A phenylalanine on one of the target's helices sits in the middle of this site, with other aromatic and greasy side chains nearby and charged ones around the edge. The target is a VapC family toxin from a type II toxin-antitoxin system of Saccharibacillus brassicae, and the binder is a helical protein of 84 residues.

Target sequence: MGRNFIFGRSGILIRPYQKDAGGVGLNYLFDTNAAIELSKVYKEPYENEVQSLFGKLLVQGSLVFYSVITQAEFLSGKSKVNNIDFVNYFELEEAEEFLSVTPIIAKTAGNLRDKLSTMDQPIKIKMPDALILATAITHDLVLVTADADFRFSKILGVETFIFKPAAGIEGI

Starting binder: SLPEEWEEMSKEADEFLEAAKVEPSDQELTDAENLVKRMKDAVDEYEDSEDPEEQYIVMLLKILILLLQLAIKAWKEKKAAERQ

In silico complex, binder last:
Amino acid sequence: MGRNFIFGRSGILIRPYQKDAGGVGLNYLFDTNAAIELSKVYKEPYENEVQSLFGKLLVQGSLVFYSVITQAEFLSGKSKVNNIDFVNYFELEEAEEFLSVTPIIAKTAGNLRDKLSTMDQPIKIKMPDALILATAITHDLVLVTADADFRFSKILGVETFIFKPAAGIEGI
Amino acid sequence: SLPEEWEEMSKEADEFLEAAKVEPSDQELTDAENLVKRMKDAVDEYEDSEDPEEQYIVMLLKILILLLQLAIKAWKEKKAAERQ
């Protein structure tokens, strides 16, 4: 009937994944603040740091993923998002870029949270953050976040891209 | 029809992004800019559609326009930095 399967098959939003190129073509996990930053619309021409990163990632063929945790958190704050198309985008049920919390990810999150809490210099993180880190570990992703406190993630083998949200730029 | 236009435009977007992995030519960048114009024209033509499938495709086009413009700008800036 409808041969153009609209959901999840657009191409640019779900590109064929070309993993394991010996570290070439790194892929990225955007947290909730990164997703919000990407979605922003401004009254005047302006491109924030996450939007600039996203353009570079598209050009180099890197993929951007989101956890379903990010999906939930983005939607919980949707009244503050000034881009209705991104709200509708995050409502999608079957998009490959929305990574599920699998039993392996859940187990990894519990274990890494325990490991961090028992170190000589303990690091306490909230469970949503542990799940995001576990997702990055499981899928070999660079975490994009506004929270500089995530620099510790190198202990877990997770690289980060830390951005500063745009301030004082008027949105729609 | 809009579903047929979407299939063609999404295929062209994929081809541009594949070329961008290596280095798009100036003609390919121009073609990508024209593709964005075609997407905007389709949005304008169909934004008041009552058909749920067309409404969904219009939403996808609006997001894709934003994302493609980011990619085109990134490549143009890279090429400008490399020239002279």
């Amino acid at each position: 009937m409808g041969r153009n399967f609209i959901f999840g098959r657009s191409g640019i939003l779900i590109r064929p994944y070309q993993k394991d190129a010996g570290g070439v073509g790194l892929n990225y996990l955007f947290d909730t603040n990164a997703a919000i930053e990407l979605s922003k619309v401004y009254k005047e021409p302006y491109e924030n740091e996450v939007q600039s990163l996203f353009g570079k990632l598209l050009v180099q063929g890197s993929l951007v993923f989101y956890s379903v945790i990010t999906q939930a958190e983005f939607l919980s704050g949707k009244s503050k998002v000034n881009n209705i198309d991104f709200v509708n985008y995050f409502e999608l049920e079957e998009a490959e870029e929305f990574l599920s919390v699998t039993p392996i990810i859940a187990k990894t999150a519990g274990n890494l949270r325990d490991k961090l809490s028992t170190m000589d210099q303990p690091i306490k993180i909230k469970m949503p953050d542990a799940l995001i880190l576990a997702t990055a570990i499981t899928h070999d992703l660079v975490l994009v976040t506004a929270d500089a406190d995530f620099r510790f993630s190198k202990i877990l083998g997770v690289e980060t891209f830390i951005f500063k949200p745009a301030a004082g730029i008027e949105g729609i | 029809s809009l579903p047929e236009e979407w299939e063609e435009m999404s295929k062209e977007a994929d081809e541009f992004l594949e070329a961008a992995k290596v280095e798009p030519s100036d003609q390919e960048l121009t073609d990508a800019e024209n593709l964005v114009k075609r997407m905007k024209d389709a949005v304008d033509e169909y934004e008041d559609s009552e058909d749920p499938e067309e409404q969904y495709i219009v939403m996808l086009l609006k997001i894709l326009i934003l994302l493609l413009q980011l990619a085109i700008k990134a490549w143009k800036e890279k090429k400008a930095a490399e020239r002279q």

Structures and outcomes alike are computed, with each effect judged by comparing modelled interfaces, and nothing is measured.

At the start, the binder's helix 3 lies against the target's Phe54, Leu58, Asp85 and Tyr89, while its helix 1 reaches the target's Arg15. Each round makes two changes to the running best, so their effects are hard to separate.

## Round 1

What does K21R+M59I, in helices 1 and 3, do to the starting design?

Prediction: Affinity is expected to stay about the same. Lys21 lies against the target's Gly61, near the like charge of Arg15, whereas Arg21 rests on its Tyr17. Ile59 keeps methionine's contact with target Asn88 but loses Asp85. These trades may cancel out, and the starting design remains the running best.

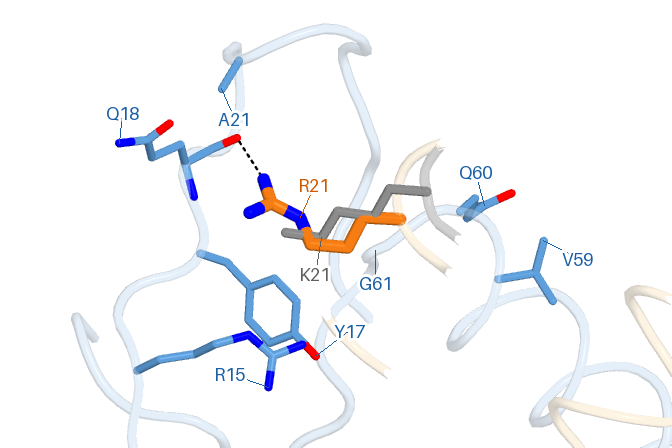
K21R near the target's Arg15, Tyr17 and Gly61, with the old side chain gray, the new one orange and target residues blue. Only one of the repeated predictions is pictured each time, with dashes for its possible hydrogen bonds; the text counts only contacts that most of the models share.

## Round 2

How does I63M+K78I, both in helix 3, compare?

Prediction: The pair is expected to enhance affinity greatly. Ile63 contacts the target's Asp85 and Tyr89; Met63 lies against its Phe86 and Tyr89. A flexible, unbranched methionine plausibly fits these aromatic rings better. Ile78 grazes target Val59, where lysine had no steady contact. The binder also shifts, bringing its Leu66 onto target Phe86 and its Lys62 into a salt bridge with target Asp85. Both changes carry forward.

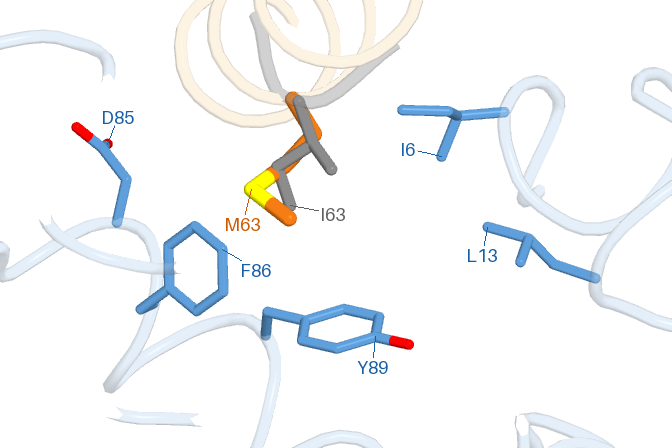
I63M beside the target's Asp85, Phe86 and Tyr89.

## Round 3

What follows from M63Q+L70A in helix 3?

Prediction: A large reduction in affinity is expected, and the model cannot place the binder reliably. In the running best, Met63 meets the target's Phe86 and Tyr89, and Leu70 its Gln51 and Phe54. Glutamine is polar and alanine is short, so two hydrophobic contacts probably suffer at once.

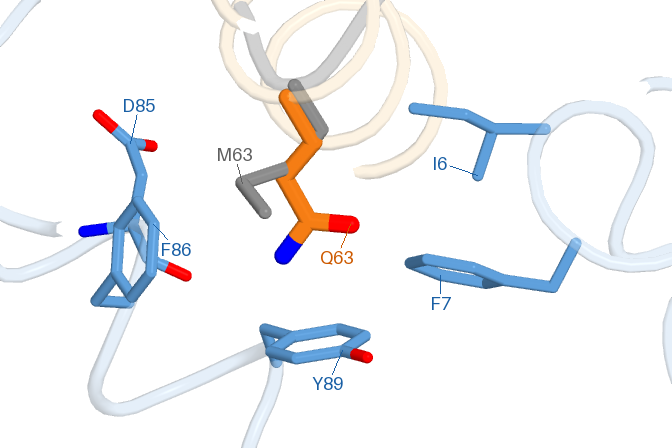
M63Q laid onto the earlier design's pose, near the target's Phe86 and Tyr89.

## Round 4

Does L17V+L70Q, in helices 1 and 3, alter binding?

Prediction: It is expected to reduce affinity sharply, leaving the binder's placement uncertain. Leu17 only brushes the target's Ile12, while Leu70 sits against its Gln51 and Phe54. A polar amide beside that ring is the likelier problem, though the smaller valine may contribute.

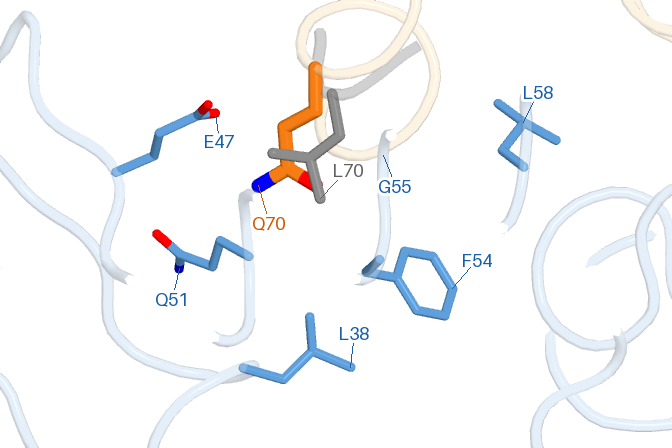
L70Q with the target's Gln51, Phe54 and Leu58.

## Round 5

How does helix 3 respond to M63T+L67M?

Prediction: Affinity is expected to fall steeply. The binder shifts, and Thr63 contacts the target's Phe7 in place of Phe86 and Tyr89. Met67 retains target Phe54 but loses leucine's other partners, Leu13 and Leu58. Threonine may be too short and polar to span the aromatic pair.

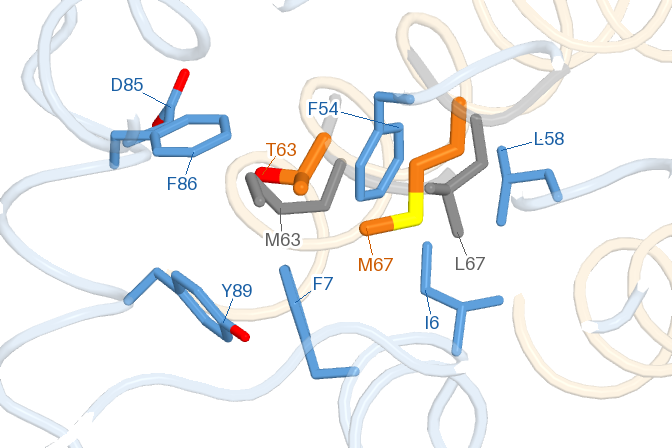
M63T and L67M among the target's Phe7, Phe54, Leu58, Phe86 and Tyr89.

## Round 6

What is the effect of L66S+K73H, also in helix 3?

Prediction: These changes are expected to reduce affinity. Leu66 covers the target's Phe86, but Ser66 merely skims its Val41 and Tyr42. Lysine's salt bridge to target Glu47 becomes a hydrogen bond from His73. A new salt bridge between binder Glu77 and target Lys56 apparently cannot make up for the losses.

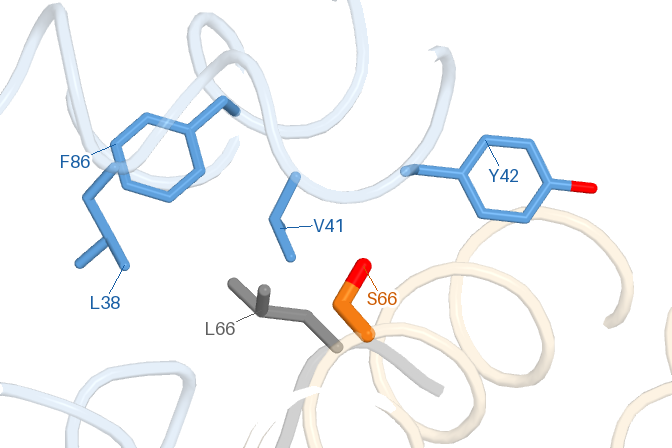
L66S near the target's Val41, Tyr42 and Phe86.

## Round 7

How does A20I+L60D, in helices 1 and 3, fare?

Prediction: Reduced affinity is expected. Ile20 reaches the target's Val59, where alanine had no steady partner. Asp60 trades leucine's faint contacts with target Arg3 and Ile6 for a salt bridge to Arg9, and the binder shifts. The contacts look like gains and do not explain the result.

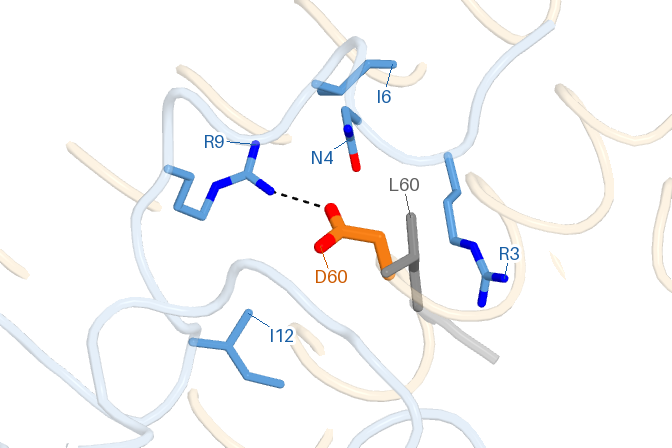
L60D near the target's Arg3, Ile6 and Arg9.

## Round 8

What happens with L64Q+L70I in helix 3?

Prediction: This variant is expected to reduce affinity greatly. Gln64 loses leucine's hold on the target's Ile6. In a shifted complex, Ile70 keeps target Phe54 and exchanges Gln51 for Val41 and Leu58. Either the polar glutamine or isoleucine's branching near the backbone could disturb the fit.

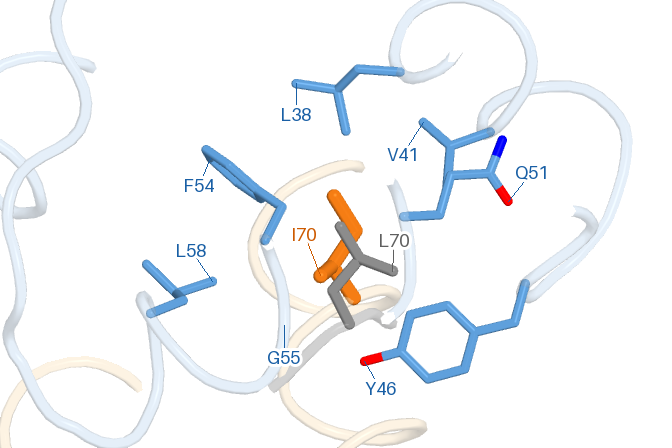
L70I among the target's Val41, Gln51, Phe54 and Leu58.

## Round 9

Where does S10Q+M59H, in helices 1 and 3, leave the design?

Prediction: Affinity is expected to drop sharply, and no dependable binding arrangement emerges. In the running best, Ser10 just reaches the target's Arg9 and Met59 rests on its Asp85. Histidine's rigid, polar ring may fit poorly there, but the larger glutamine could also interfere.

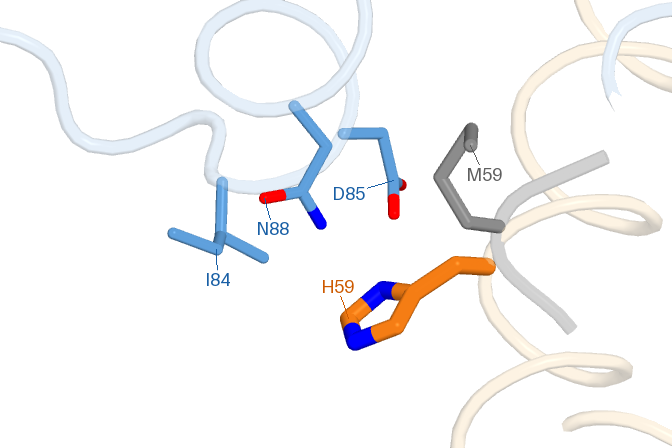
M59H beside the target's Ile84, Asp85 and Asn88.

## Round 10

What comes of D14R+L67I, in helices 1 and 3?

Prediction: The expected result is a large reduction in affinity, with the docking left unresolved. Asp14 lies lightly against the target's Arg9 and Ser10, so an arginine there might be repelled. Leu67 meets the target's Leu13, Phe54 and Leu58, which isoleucine's different shape may not suit.

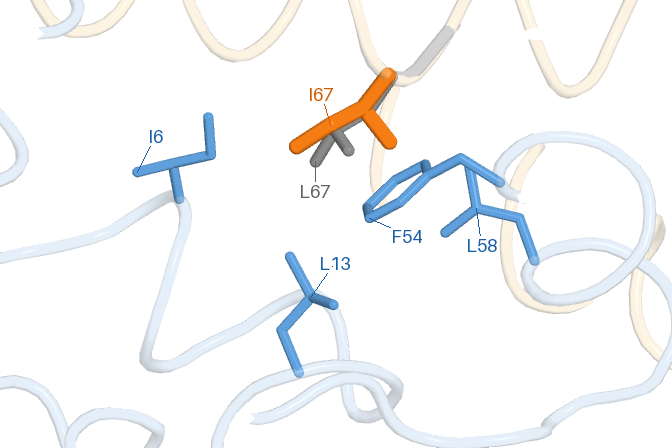
L67I laid onto the earlier design's pose, near the target's Leu13, Phe54 and Leu58.

## Round 11

How does L70P+E77R in helix 3 affect binding?

Prediction: It is expected to reduce affinity severely, and the model finds no trustworthy placement. Arg77 would remove a like-charge pairing between binder Glu77 and target Glu47. However, proline lacks the backbone hydrogen that a helix needs, and probably distorts the stretch where Leu70 meets the target's Gln51 and Phe54.

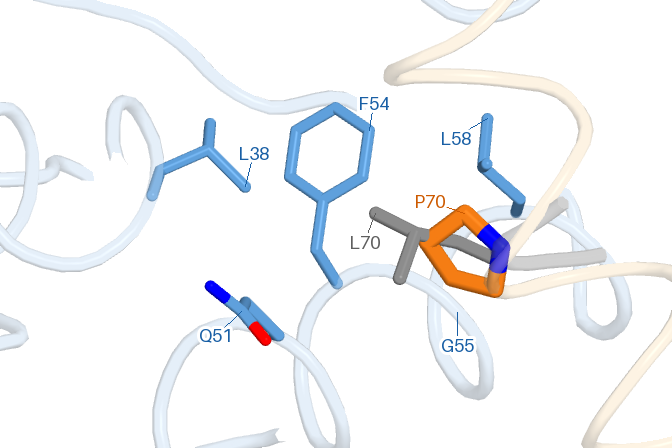
L70P laid onto the earlier design's pose, near the target's Gln51 and Phe54.

## Round 12

What does E7Y+M59R, in helices 1 and 3, bring?

Prediction: Much lower affinity is expected, with the binder's position in doubt. Tyr7 removes a negative charge that just reaches the target's Arg3. Arg59 might seem a natural partner for target Asp85, but binder Lys62 already pairs with it, and methionine's nonpolar bulk may serve better.

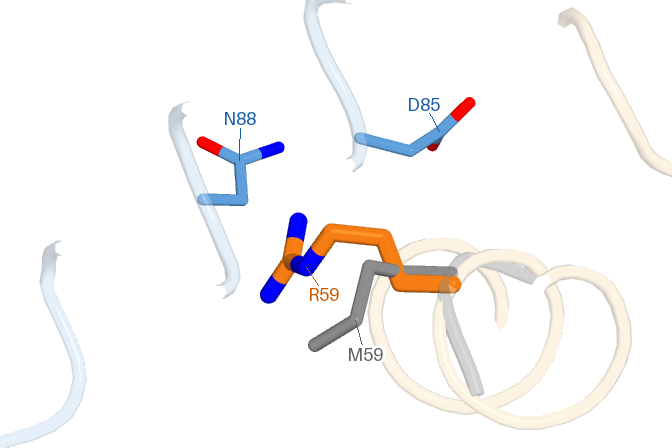
M59R laid onto the earlier design's pose, beside the target's Asp85 and Asn88.

## Round 13

How does S10R+L66K, in helices 1 and 3, turn out?

Prediction: Together they are expected to reduce affinity greatly, and the complex cannot be modelled with confidence. Arg10 puts a positive charge where serine brushes the target's Arg9. Lys66 puts another where leucine covers the target's Phe86. Either could be costly.

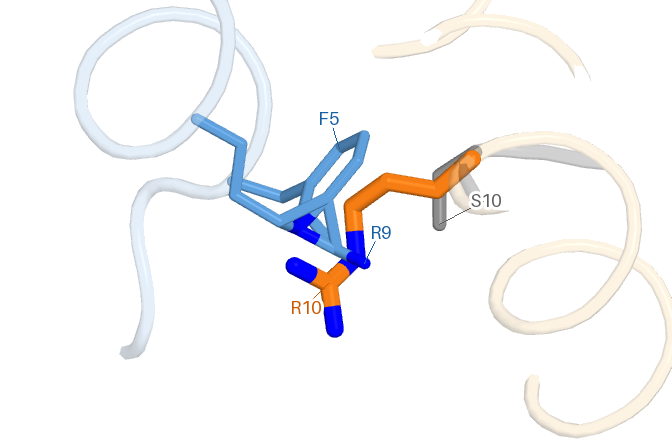
S10R laid onto the earlier design's pose, near the target's Phe5 and Arg9.

## Round 14

What is the outcome of L17F+L64E, in helices 1 and 3?

Prediction: Affinity is expected to decline steeply. Phe17 leans on the target's Arg9, where leucine grazed Ile12. Glu64 gives up target Ile6 for Phe5 and a salt bridge to Arg9. As in round 8, a polar residue at 64 accompanies a shifted binder, suggesting that leucine helps seat the helix.

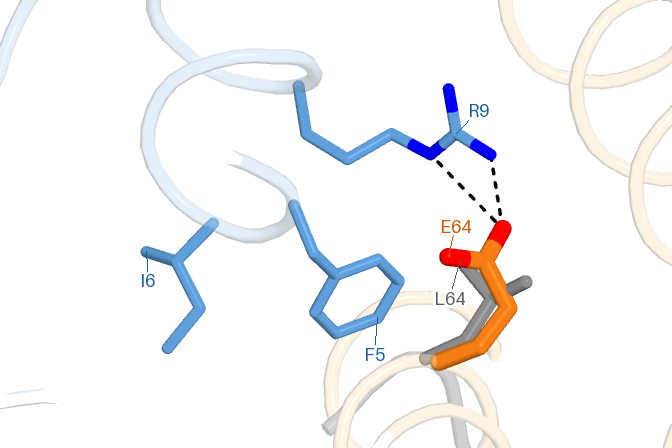
L64E with the target's Phe5, Ile6 and Arg9.

## Round 15

What does L67K+A74V do in helix 3?

Prediction: A large enhancement of affinity is expected. As the binder shifts, Lys67 loses target Leu13 but keeps Phe54 and Leu58, presumably through its long hydrocarbon stem. Val74 adds target Lys56 to alanine's partners, Gly55 and Val59. Glycine leaves a hollow on the target helix that valine may fill more fully. Neither change is tested alone, and both enter the running best.

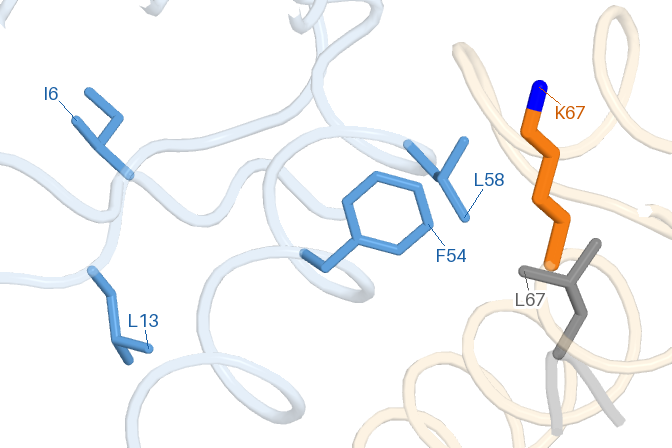
L67K near the target's Leu13, Phe54 and Leu58.

## Round 16

How does V74L+E82D in helix 3 compare?

Prediction: The pair is expected to reduce affinity greatly. Leu74 keeps the target's Lys56 and Val59 but loses Gly55, and the binder moves. Neither residue at 82 has a steady target contact here, so the likelier cause is that leucine overfills the hollow.

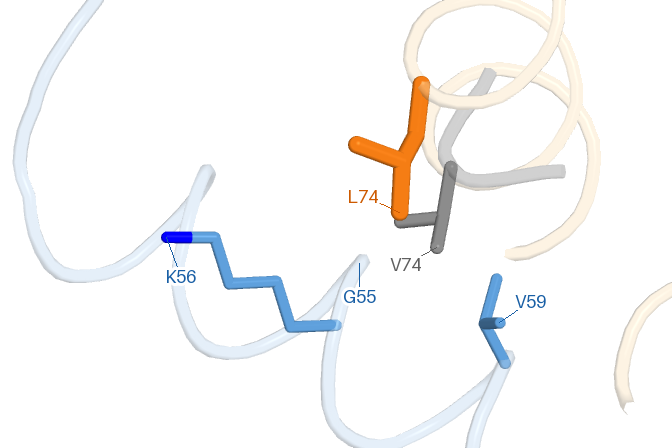
V74L against the target's Gly55, Lys56 and Val59.

## Round 17

What results from M9L+Y56K, in helices 1 and 3?

Prediction: These changes are expected to enhance affinity. Position 9 has no steady target contact before or after, and Lys56 in the binder only grazes target Leu92, as tyrosine did. The binder shifts, but these contacts do not account for the gain. Both changes are kept.

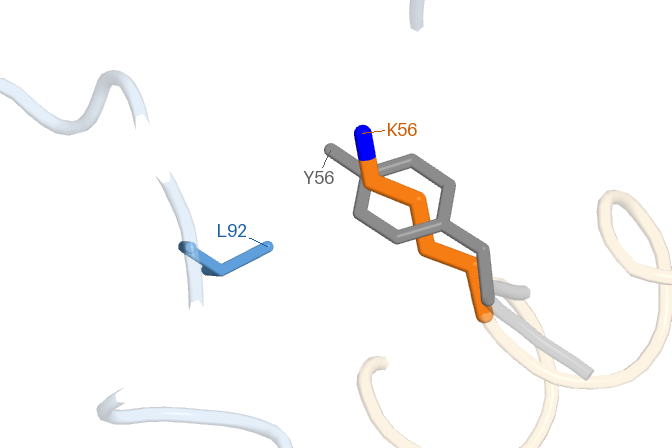
Y56K near the target's Leu92.

## Round 18

What about E23D+V74S, in a loop and helix 3?

Prediction: A large loss of affinity is expected. Position 23 has no steady target contact either way. The binder shifts, and Ser74 makes only faint contact with the target's Gly55, Lys56 and Val59, where valine sat snugly. Serine is probably too small and polar for the hollow.

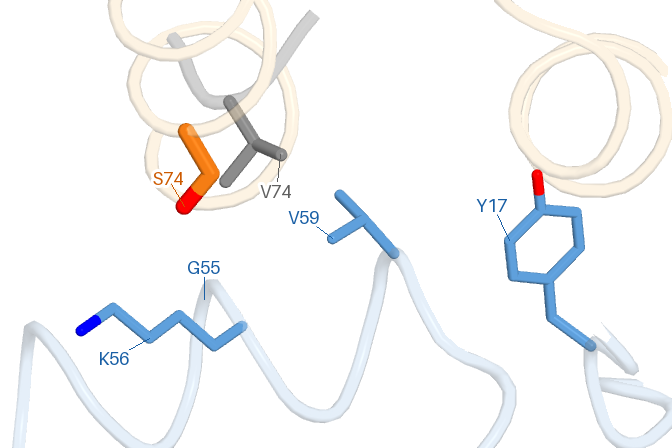
V74S near the target's Gly55, Lys56 and Val59.

## The overall best

The design from round 17 is the overall best, carrying M9L+Y56K+I63M+L67K+A74V+K78I. Its interface is modelled with confidence, and its predicted affinity is far above that of the start.

Final binder: SLPEEWEELSKEADEFLEAAKVEPSDQELTDAENLVKRMKDAVDEYEDSEDPEEQKIVMLLKMLILKLQLAIKVWKEIKAAERQ

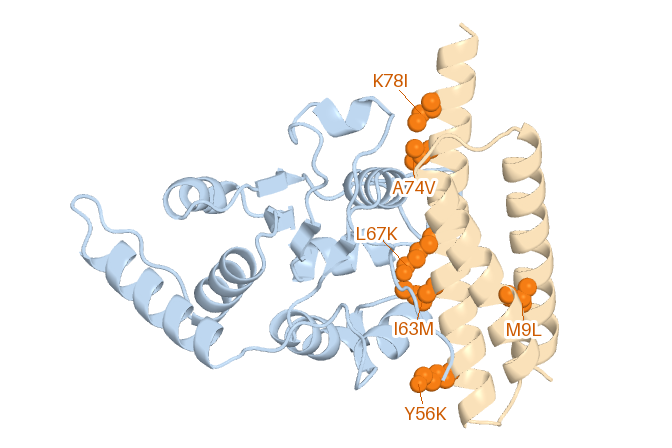
The final complex, with the target pale blue, the binder pale orange and side chains that differ from the start as orange spheres.

## What this target wants

The predictions favor an unbroken helix 3 with a largely nonpolar face. Binder Met63 and Leu66 meet the target's Phe86, and Met59 and Met63 its Tyr89. Binder Leu70 rests on target Gln51 and Phe54, and every variant replacing it fares far worse. Position 67 accommodates a long lysine against the target's Phe7, Phe54 and Leu58. Position 74 appears to want a modest hydrophobic side chain over target Gly55, with valine favored over leucine or serine, while binder Trp75 covers target Val59.

Around this face, the favored design pairs opposite charges: binder Lys62 with target Asp85, Lys73 with Glu47, and Glu82 with Arg15. Binder Lys21 also hydrogen bonds to the backbone of target Arg9.

Bearing in mind that every change comes paired with another, the predictions disfavor polar or charged residues at binder positions 59, 63, 64, 66 and 70, proline within helix 3, and arginines facing the target's Arg9. New salt bridges do not rescue the variants that give up a leucine at 60, 64 or 66.